# A nanobody against a RelE/ParE family toxin

The target is a type II toxin-antitoxin system RelE/ParE family toxin from the Parcubacteria group.

Target sequence: MDKIKKALRKLDAKEQKLVREALILLKAGQYDTLDLKKLKGRDDIYRIRKGSIRIIFRKDRAGKIYILAIERRSNTTYNF

Starting nanobody, numbered sequentially along the chain: QVQLQESGGGLVQAGGSLRLSCAASGTITDDYVMGWYRQAPGKERELVAGIFYDGSAAYADSVKSRFTISRDNAKNTVYLQMNSLKPEDTAVYYCAAGLGGFRGFDYWGQGTQVTVSS

The predicted pose of the binder on its target:
């Protein structure tokens, strides 16, 4: 919780809004509108991409969502 | 513990407007998302809109541009302004709250009926 909240605070305001909007859709189970991919080697861990931001989460068998990480993918945006 | 109380439901003609309110008891921290779900007879409960403490919001595609979610943090109250209502918007509308997308929605209201006549 504190680690994820801290990671979110490192993003700029526009990035924070995008992440929060994605979390609402994720919480509602509306995955079709999300750029979602399952991670290799695990059948319960997923990645959402939102611009330069990556959200990593686990989904348990009851469908409950646990956010594991929110991170900026790279400085690629700044190189363009 | 958080308790949610909906109000503002009722009967309205197609094309009309309604405003739903959801008052939360206790202190809602900035980690909570609040939102509205609806359930029509014979259908699964579906997201209508959700909103974070900072005003970040998302909507189901079926209600985008017609419905607006907002919140008054001083009153721990969330509003759903429903415009251009259609008969297919007829449902029981439930207020829900939970930690910022992390753990599902832990708290639900009892629901308020919205009926849109043709």
């Amino acid at each position: 919780m504190d680690k994820i909240k801290k990671a979110l605070r490192k993003l700029d305001a526009k990035e924070q809004k995008l992440v929060r909007e994605a979390l609402i859709l994720l919480k509602a189970g509306q995955y079709d509108t999300l750029d979602l991919k399952k991670l290799k080697g695990r059948d319960d861990i997923y990645r959402i991409r939102k611009g330069s931001i990556r959200i990593i989460f686990r989904k348990d068998r009851a469908g409950k969502i646990y956010i594991l990480a929110i991170e900026r993918r790279s400085n690629t945006t700044y190189n363009f | 513990q958080v308790q949610l109380q909906e109000s503002g439901g009722g009967l309205v003609q197609a094309g009309g407007s309604l405003r739903l309110s959801c008052a939360a008891s206790g202190t809602i921290t900035d980690d909570y998302v609040m939102g509205w779900y609806r359930q029509a007879p014979g259908k699964e409960r579906e997201l209508v809109a959700g909103i974070f403490y900072d005003g970040s919001a998302a909507y189901a595609d079926s209600v985008k541009s017609r419905f607006t979610i907002s919140r008054d943090n001083a009153k721990n109250t969330v509003y759903l302004q429903m415009n251009s209502l259609k008969p297919e918007d007829t449902a029981v509308y439930y207020c829900a709250a939970g930690l910022g997308g992390f753990r599902g929605f832990d708290y639900w209201g009892q629901g308020t009926q919205v009926t849109v006549s043709s």

All structures and effects on binding described here were computed, not measured.

## The start of CDR2

The first variant changed binder Gly50 to Asp, in CDR2. The starting design served as the template, but it could not be placed reliably on the target, so Gly50 had no known partners. The mutation was predicted to weaken binding. The variant's placement was also uncertain, leaving no contacts to explain the result.

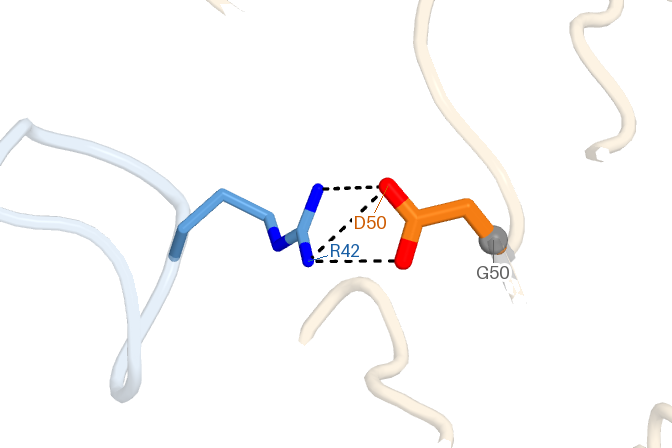
Gly50 to Asp near target Arg42, with the old binder laid onto the new pose; close-ups show the old side chain in gray, the new one in orange and target residues in blue. Only one of the repeated predictions is pictured each time, with dashes for its possible hydrogen bonds; a bond that most other predictions lack is treated as absent in the text.

Next door, binder Ile51 to His replaced another residue without established contacts. This was expected to reduce affinity, and again no dependable pose emerged. Position 51 usually faces into a nanobody's fold, where a polar ring may fit poorly.

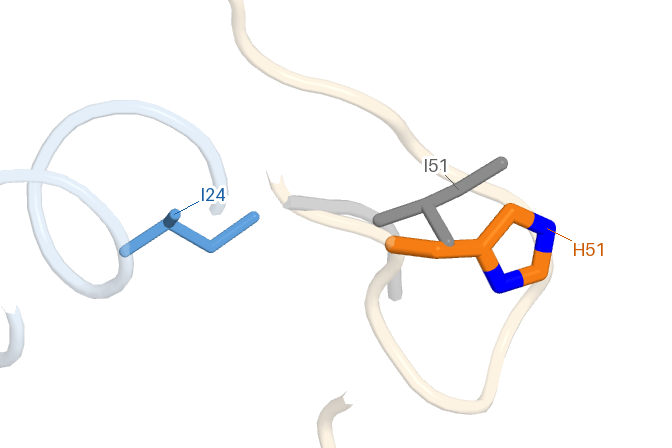
Ile51 to His, with target Ile24.

## The middle of CDR3

Binder Phe102 to Ser removed an aromatic ring from CDR3, whose contacts were still undefined. The modelled interface improved, and this variant became the template. It had a credible pose, with a backbone hydrogen bond between Ser102 and target Lys27. Since that bond does not call for a particular side chain, the gain may have come from removing a ring that hindered the loop's approach.

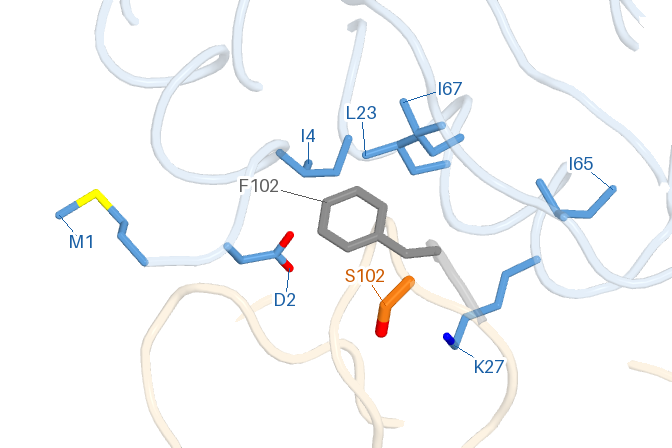
Phe102 to Ser, among target residues including Asp2, Ile4, Leu23, Lys27 and Ile67.

Binder Gly100 to Val added a branched side chain where the loop only grazed target Leu23 and Lys27. Predicted affinity was essentially unchanged, and the template kept its glycine. Valine did rest against Leu23, a natural hydrophobic partner, but that contact alone brought no evident benefit.

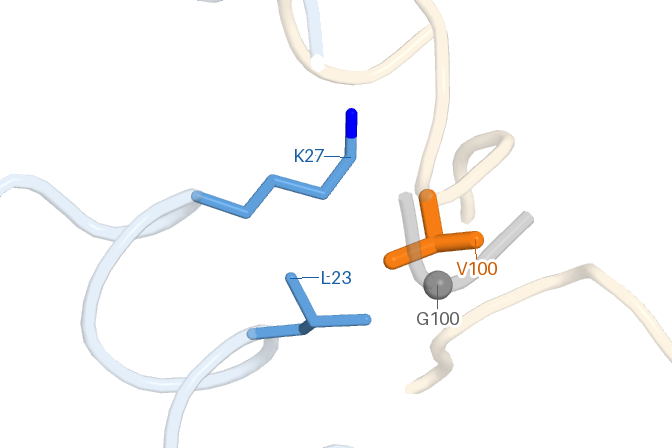
Gly100 to Val, with target Leu23 and Lys27.

## CDR2 and CDR1 beside the target's helices

Binder Ala57, in CDR2, lightly touched Glu21 and Ile24 on the target helix that spans Lys17 to Ala28. Changing Ala57 to Tyr was expected to hurt. The variant could not be placed with confidence, perhaps because so large a ring disturbed the way CDR2 lay along the helix.

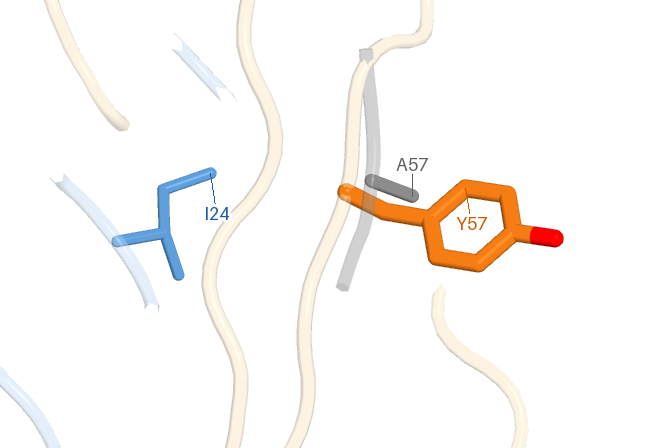
Ala57 to Tyr, with target Ile24.

In CDR1, binder Asp30 to Leu replaced a residue that formed a salt bridge with Lys5 of the target's N-terminal helix. The modelled interface deteriorated, and the pose became uncertain. Leucine is similar in size to aspartate but cannot pair with a positive charge, so the loss of that pairing was the likely cause.

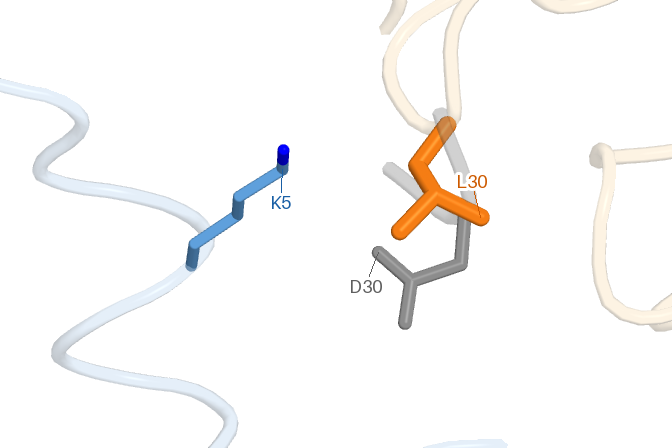
Asp30 to Leu, with target Lys5.

## CDR3 and the hydrophobic patch around Ile67

Binder Gly101 to Met lengthened a CDR3 residue that had only a faint contact with Ile67, on a target strand. The mutation was predicted to strengthen binding and was carried forward. Methionine lay against both Ile4 and Ile67 of the target. Its flexible side chain probably reached surface that glycine had left uncovered, although replacing glycine may also have steadied the loop.

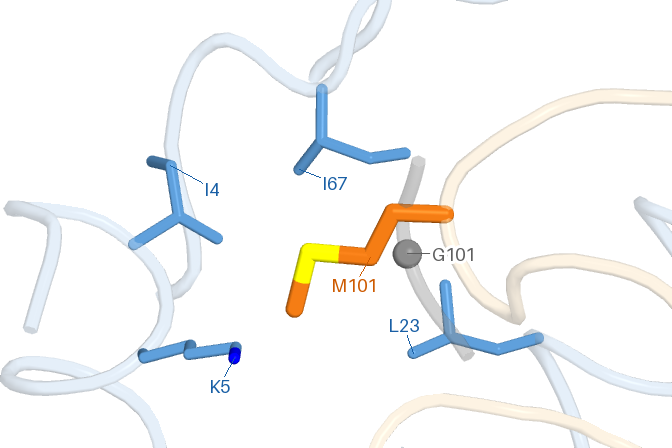
Gly101 to Met, with target Ile4, Lys5, Leu23 and Ile67.

The next variant combined binder Val33 to Ile and Met34 to Phe in CDR1 with Gly100 to Val and Phe105 to Glu in CDR3. Val33 had leaned on target Ile24 and Lys27, and Met34 had no consistent target contact. Gly100 had grazed Leu23 and Lys27, while Phe105 had rested on Lys27. Together the mutations were expected to enhance affinity, and all four entered the template.

Ile33 kept the same partners, Phe34 stayed out of contact, and Val100 now met both Leu23 and Ile67. Glu105 only brushed Lys27, and binder Asp31 lost a salt bridge to target Lys5. Fuller hydrophobic packing may have outweighed those losses, but no single mutation could be credited, and Val100 alone had been neutral in an earlier template.

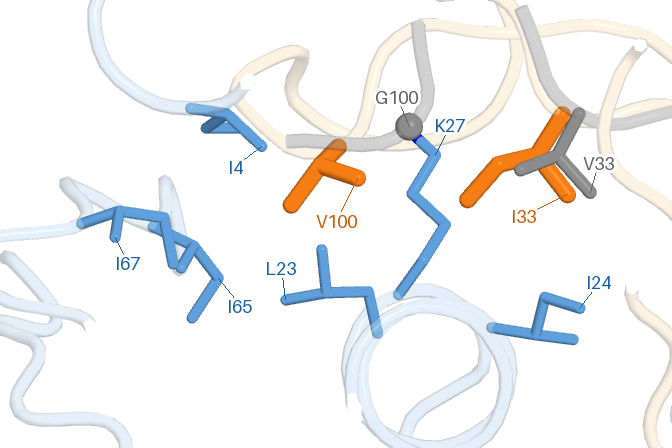
Val33 to Ile and Gly100 to Val, with target Ile4, Leu23, Ile24, Lys27, Ile65 and Ile67.

## Along the Lys17 to Ala28 helix and the nearby strand

Another variant joined binder Gly50 to Arg and Ser56 to Tyr in CDR2 with Leu99 to Phe and Glu105 to Leu in CDR3. Gly50 had just reached target Ile24, and Ser56 had lain against Lys17 and Arg20. Leu99 had made a backbone hydrogen bond to Lys27, which Glu105 touched lightly. The set was predicted to weaken binding greatly and was dropped. No reliable pose remained. Several larger side chains along the same helix could have crowded it, though this variant could not separate their effects.

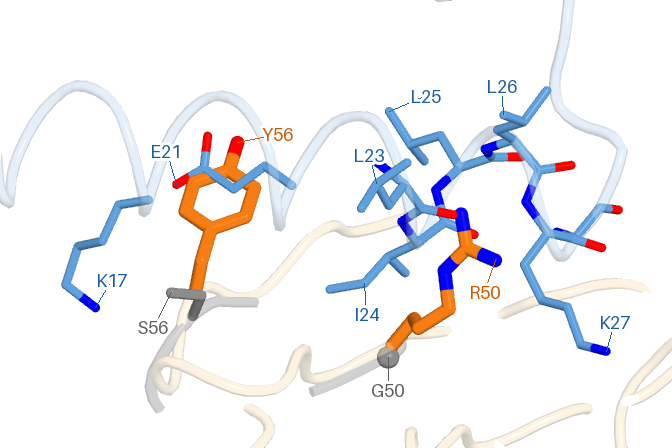
Ser56 to Tyr and Gly50 to Arg, with the variant laid onto the earlier design's pose beside target residues including Lys17, Glu21, Ile24 and Lys27.

Binder Met101 to Lys put a charge on the residue that covered target Ile4 and Ile67. The modelled interface was about as good as before, and methionine stayed. Lysine made only glancing contacts with target Lys64 and Ile65. The contacts did not explain why losing the packing cost so little, but the result suggested that a long, flexible side chain could serve here without being strictly hydrophobic.

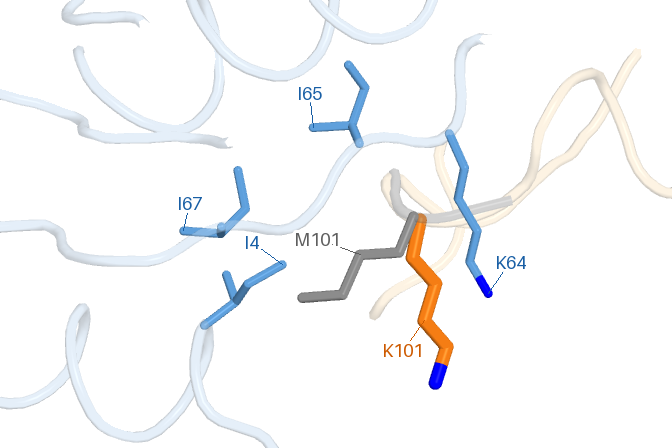
Met101 to Lys, with target Ile4, Lys64, Ile65 and Ile67.

Binder Gly50 to Arg was then made alone, at the position that skimmed target Ile24. It was expected to reduce affinity sharply. The variant had no trustworthy pose, so this mutation was enough to produce the kind of loss seen in the combination that contained it. There was probably too little room beside Ile24 for arginine. As aspartate had also been unfavorable, bulk or buried charge seemed a better explanation than the sign of the charge.

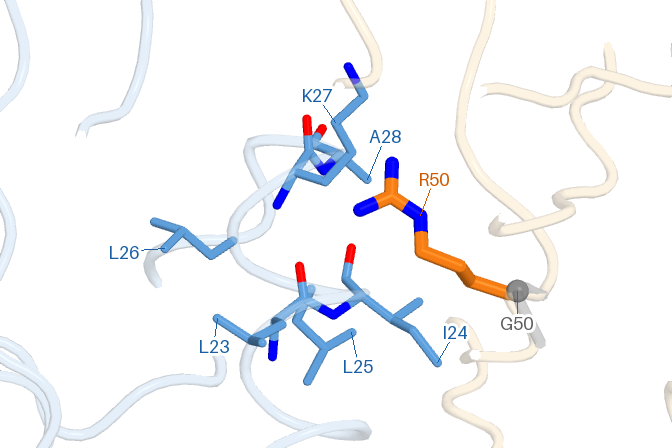
Gly50 to Arg, with the variant laid onto the earlier design's pose beside target Leu23 through Ala28.

Binder Ala58 to Leu enlarged a CDR2 residue nestled against target Glu21, Ile24 and Leu25. The modelled interface deteriorated markedly. Leucine kept those partners, but binder Leu47 lost its packing against target Gln30, and binder Asp54 and Ser56 lost theirs against target Arg20. New contacts with target Lys5, a salt bridge from Asp31 and packing from Met101, did not compensate. The extra bulk appeared to lever the nanobody out of its seat on the helix.

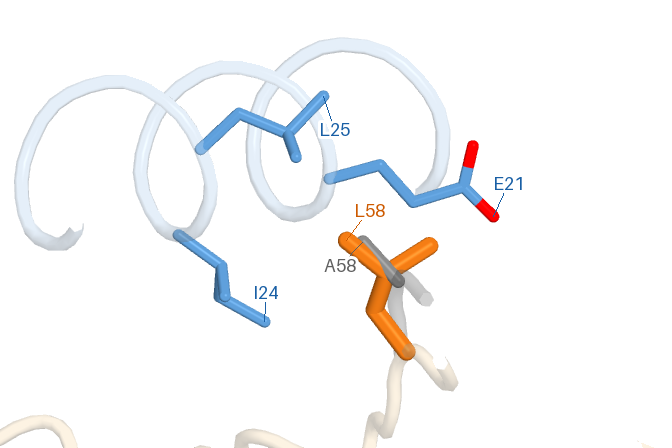
Ala58 to Leu, with target Glu21, Ile24 and Leu25.

Binder Phe52 to Leu shrank the CDR2 side chain that spread across target Arg20, Leu23 and Ile24. This was predicted to weaken binding substantially. Leucine still met Arg20 and Ile24 but no longer reached Leu23. Being hydrophobic was apparently not enough, and the broad, flat ring was probably needed to span neighboring turns of the helix.

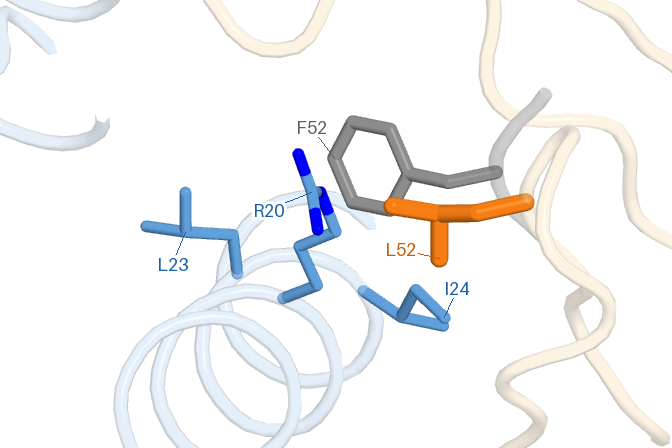
Phe52 to Leu, with target Arg20, Leu23 and Ile24.

Binder Glu105 to Gln removed the charge from a CDR3 residue in marginal contact with target Lys27. No appreciable change in affinity was expected, and the template retained glutamate. Glutamine had no lasting contact with the target, which suggested that the charge at this position contributed little.

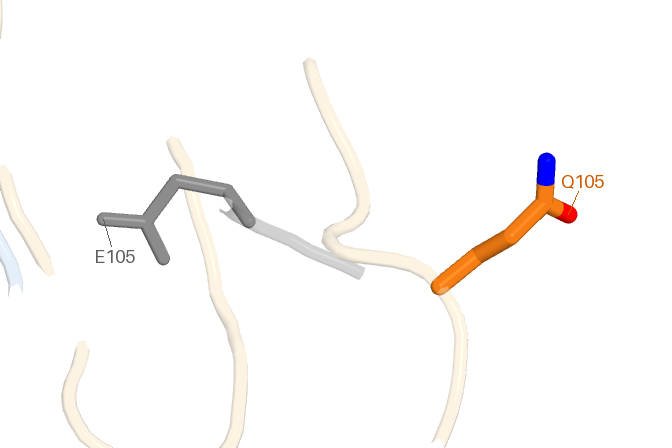
Glu105 to Gln, with the old binder laid onto the new pose and no target residue close enough to be drawn.

Binder Ala58 to Phe placed an aromatic ring at the site bounded by target Glu21, Ile24 and Leu25. The mutation was expected to hurt badly. This time the nanobody could not be positioned reliably at all. Taken with the leucine variant, the result pointed to a close fit with room for only a small side chain.

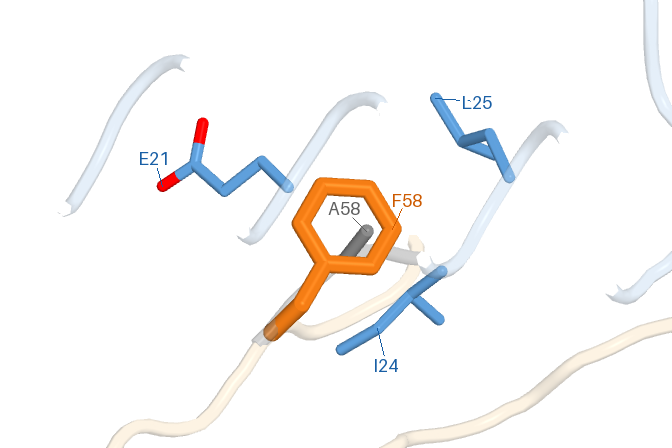
Ala58 to Phe, with target Glu21, Ile24 and Leu25.

## CDR3 near the target's N-terminus, and the CDR2 face

Binder Ser102 to Arg changed the CDR3 residue that had a backbone hydrogen bond to target Lys27. A large gain in affinity was predicted, and the variant became the template. Arg102 no longer made that bond and only brushed target Asp2. Elsewhere, binder Asp30 gained a salt bridge to target Arg9, Val100 settled against Lys27, and Met101 gave up Ile67 while gaining Leu8.

Attraction to Asp2 may have contributed, but so light a contact could hardly account for the gain. More likely, the loop resettled and engaged the N-terminal helix better. The result also suggested that size alone had not been the drawback of phenylalanine here.

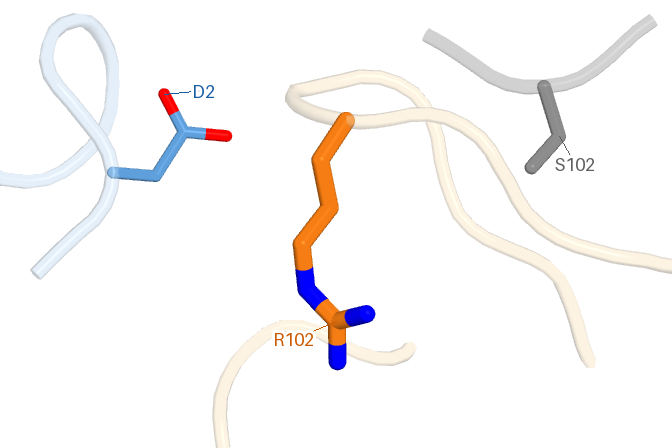
Ser102 to Arg near target Asp2, with the old binder laid onto the new pose.

A further variant combined binder Gly50 to Ile, Phe52 to Trp and Ala58 to Tyr in CDR2 with Arg102 to Lys in CDR3. Gly50 had grazed target Ile24, Phe52 had covered Arg20, Leu23 and Ile24, Ala58 had fitted against Glu21, Ile24 and Leu25, and Arg102 had brushed Asp2. The modelled interface deteriorated severely, leaving no credible pose. Crowding at positions 50 and 58 would agree with the earlier single mutations there, but the separate effects, including those of Trp52 and Lys102, remained unknown.

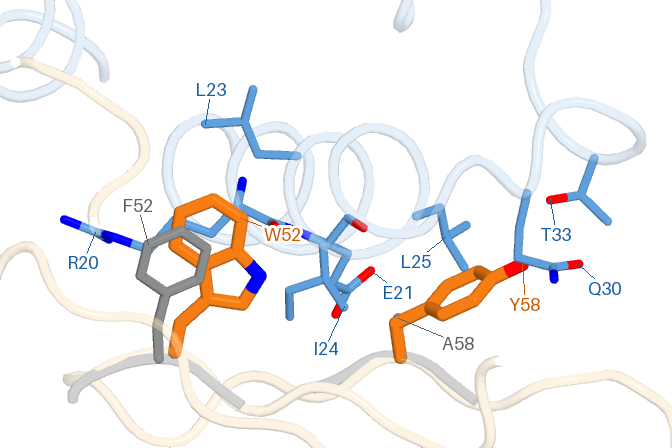
Ala58 to Tyr and Phe52 to Trp, with the variant laid onto the earlier design's pose beside target residues including Arg20, Glu21, Leu23, Ile24 and Leu25.

## The complex as a whole

The best design was the template that acquired Arg102. It differed from the start by Val33 to Ile, Met34 to Phe, Gly100 to Val, Gly101 to Met, Phe102 to Arg and Phe105 to Glu. Its interface was modelled with confidence, and it was predicted to bind far more strongly than the starting nanobody.

Final sequence: QVQLQESGGGLVQAGGSLRLSCAASGTITDDYIFGWYRQAPGKERELVAGIFYDGSAAYADSVKSRFTISRDNAKNTVYLQMNSLKPEDTAVYYCAAGLVMRRGEDYWGQGTQVTVSS

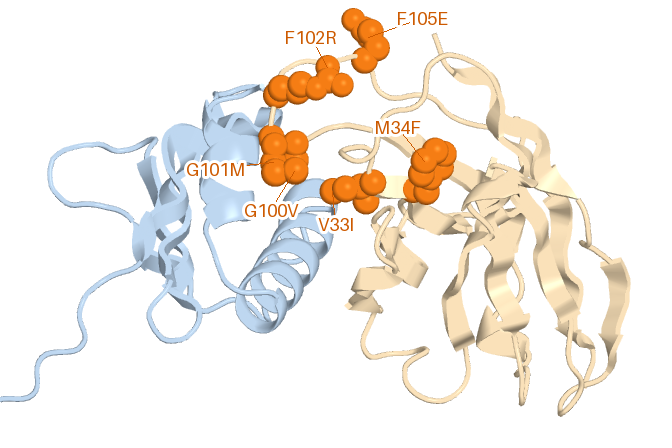
The whole final complex, with the target in pale blue, the binder in pale orange and the side chains that differ from the start as orange spheres.

## What the target wants from a binder

The predictions favored a close fit along the target's Lys17 to Ala28 helix, centered on Ile24. That meant an aromatic ring at binder position 52 to span Arg20, Leu23 and Ile24, with small residues kept at 50, 57 and 58. Binder Ile33, Ser56 and the framework residues Tyr37 and Leu47 extended the packing along the helix and out to target Gln30, though none was tested alone.

In CDR3, the modelled interface used Val100 to cover target Leu23, Lys27 and Ile67, and Met101 to reach Ile4, Leu8 and Leu23. Position 101 favored a long, flexible side chain, with lysine about as good as methionine. Position 102 favored arginine over serine, and serine over phenylalanine. Position 105 accepted glutamate or glutamine.

The target's basic residues were met by binder aspartates: Asp30 with Lys5 and Arg9, Asp54 with Arg20, and Asp106 with Lys27, which also formed a hydrogen bond with the backbone of binder Leu99. Only Asp30 was mutated, and the predictions favored keeping it. They argued against a charged residue at 50, histidine at 51, a smaller aliphatic residue at 52, and added bulk at 57 or, especially, 58.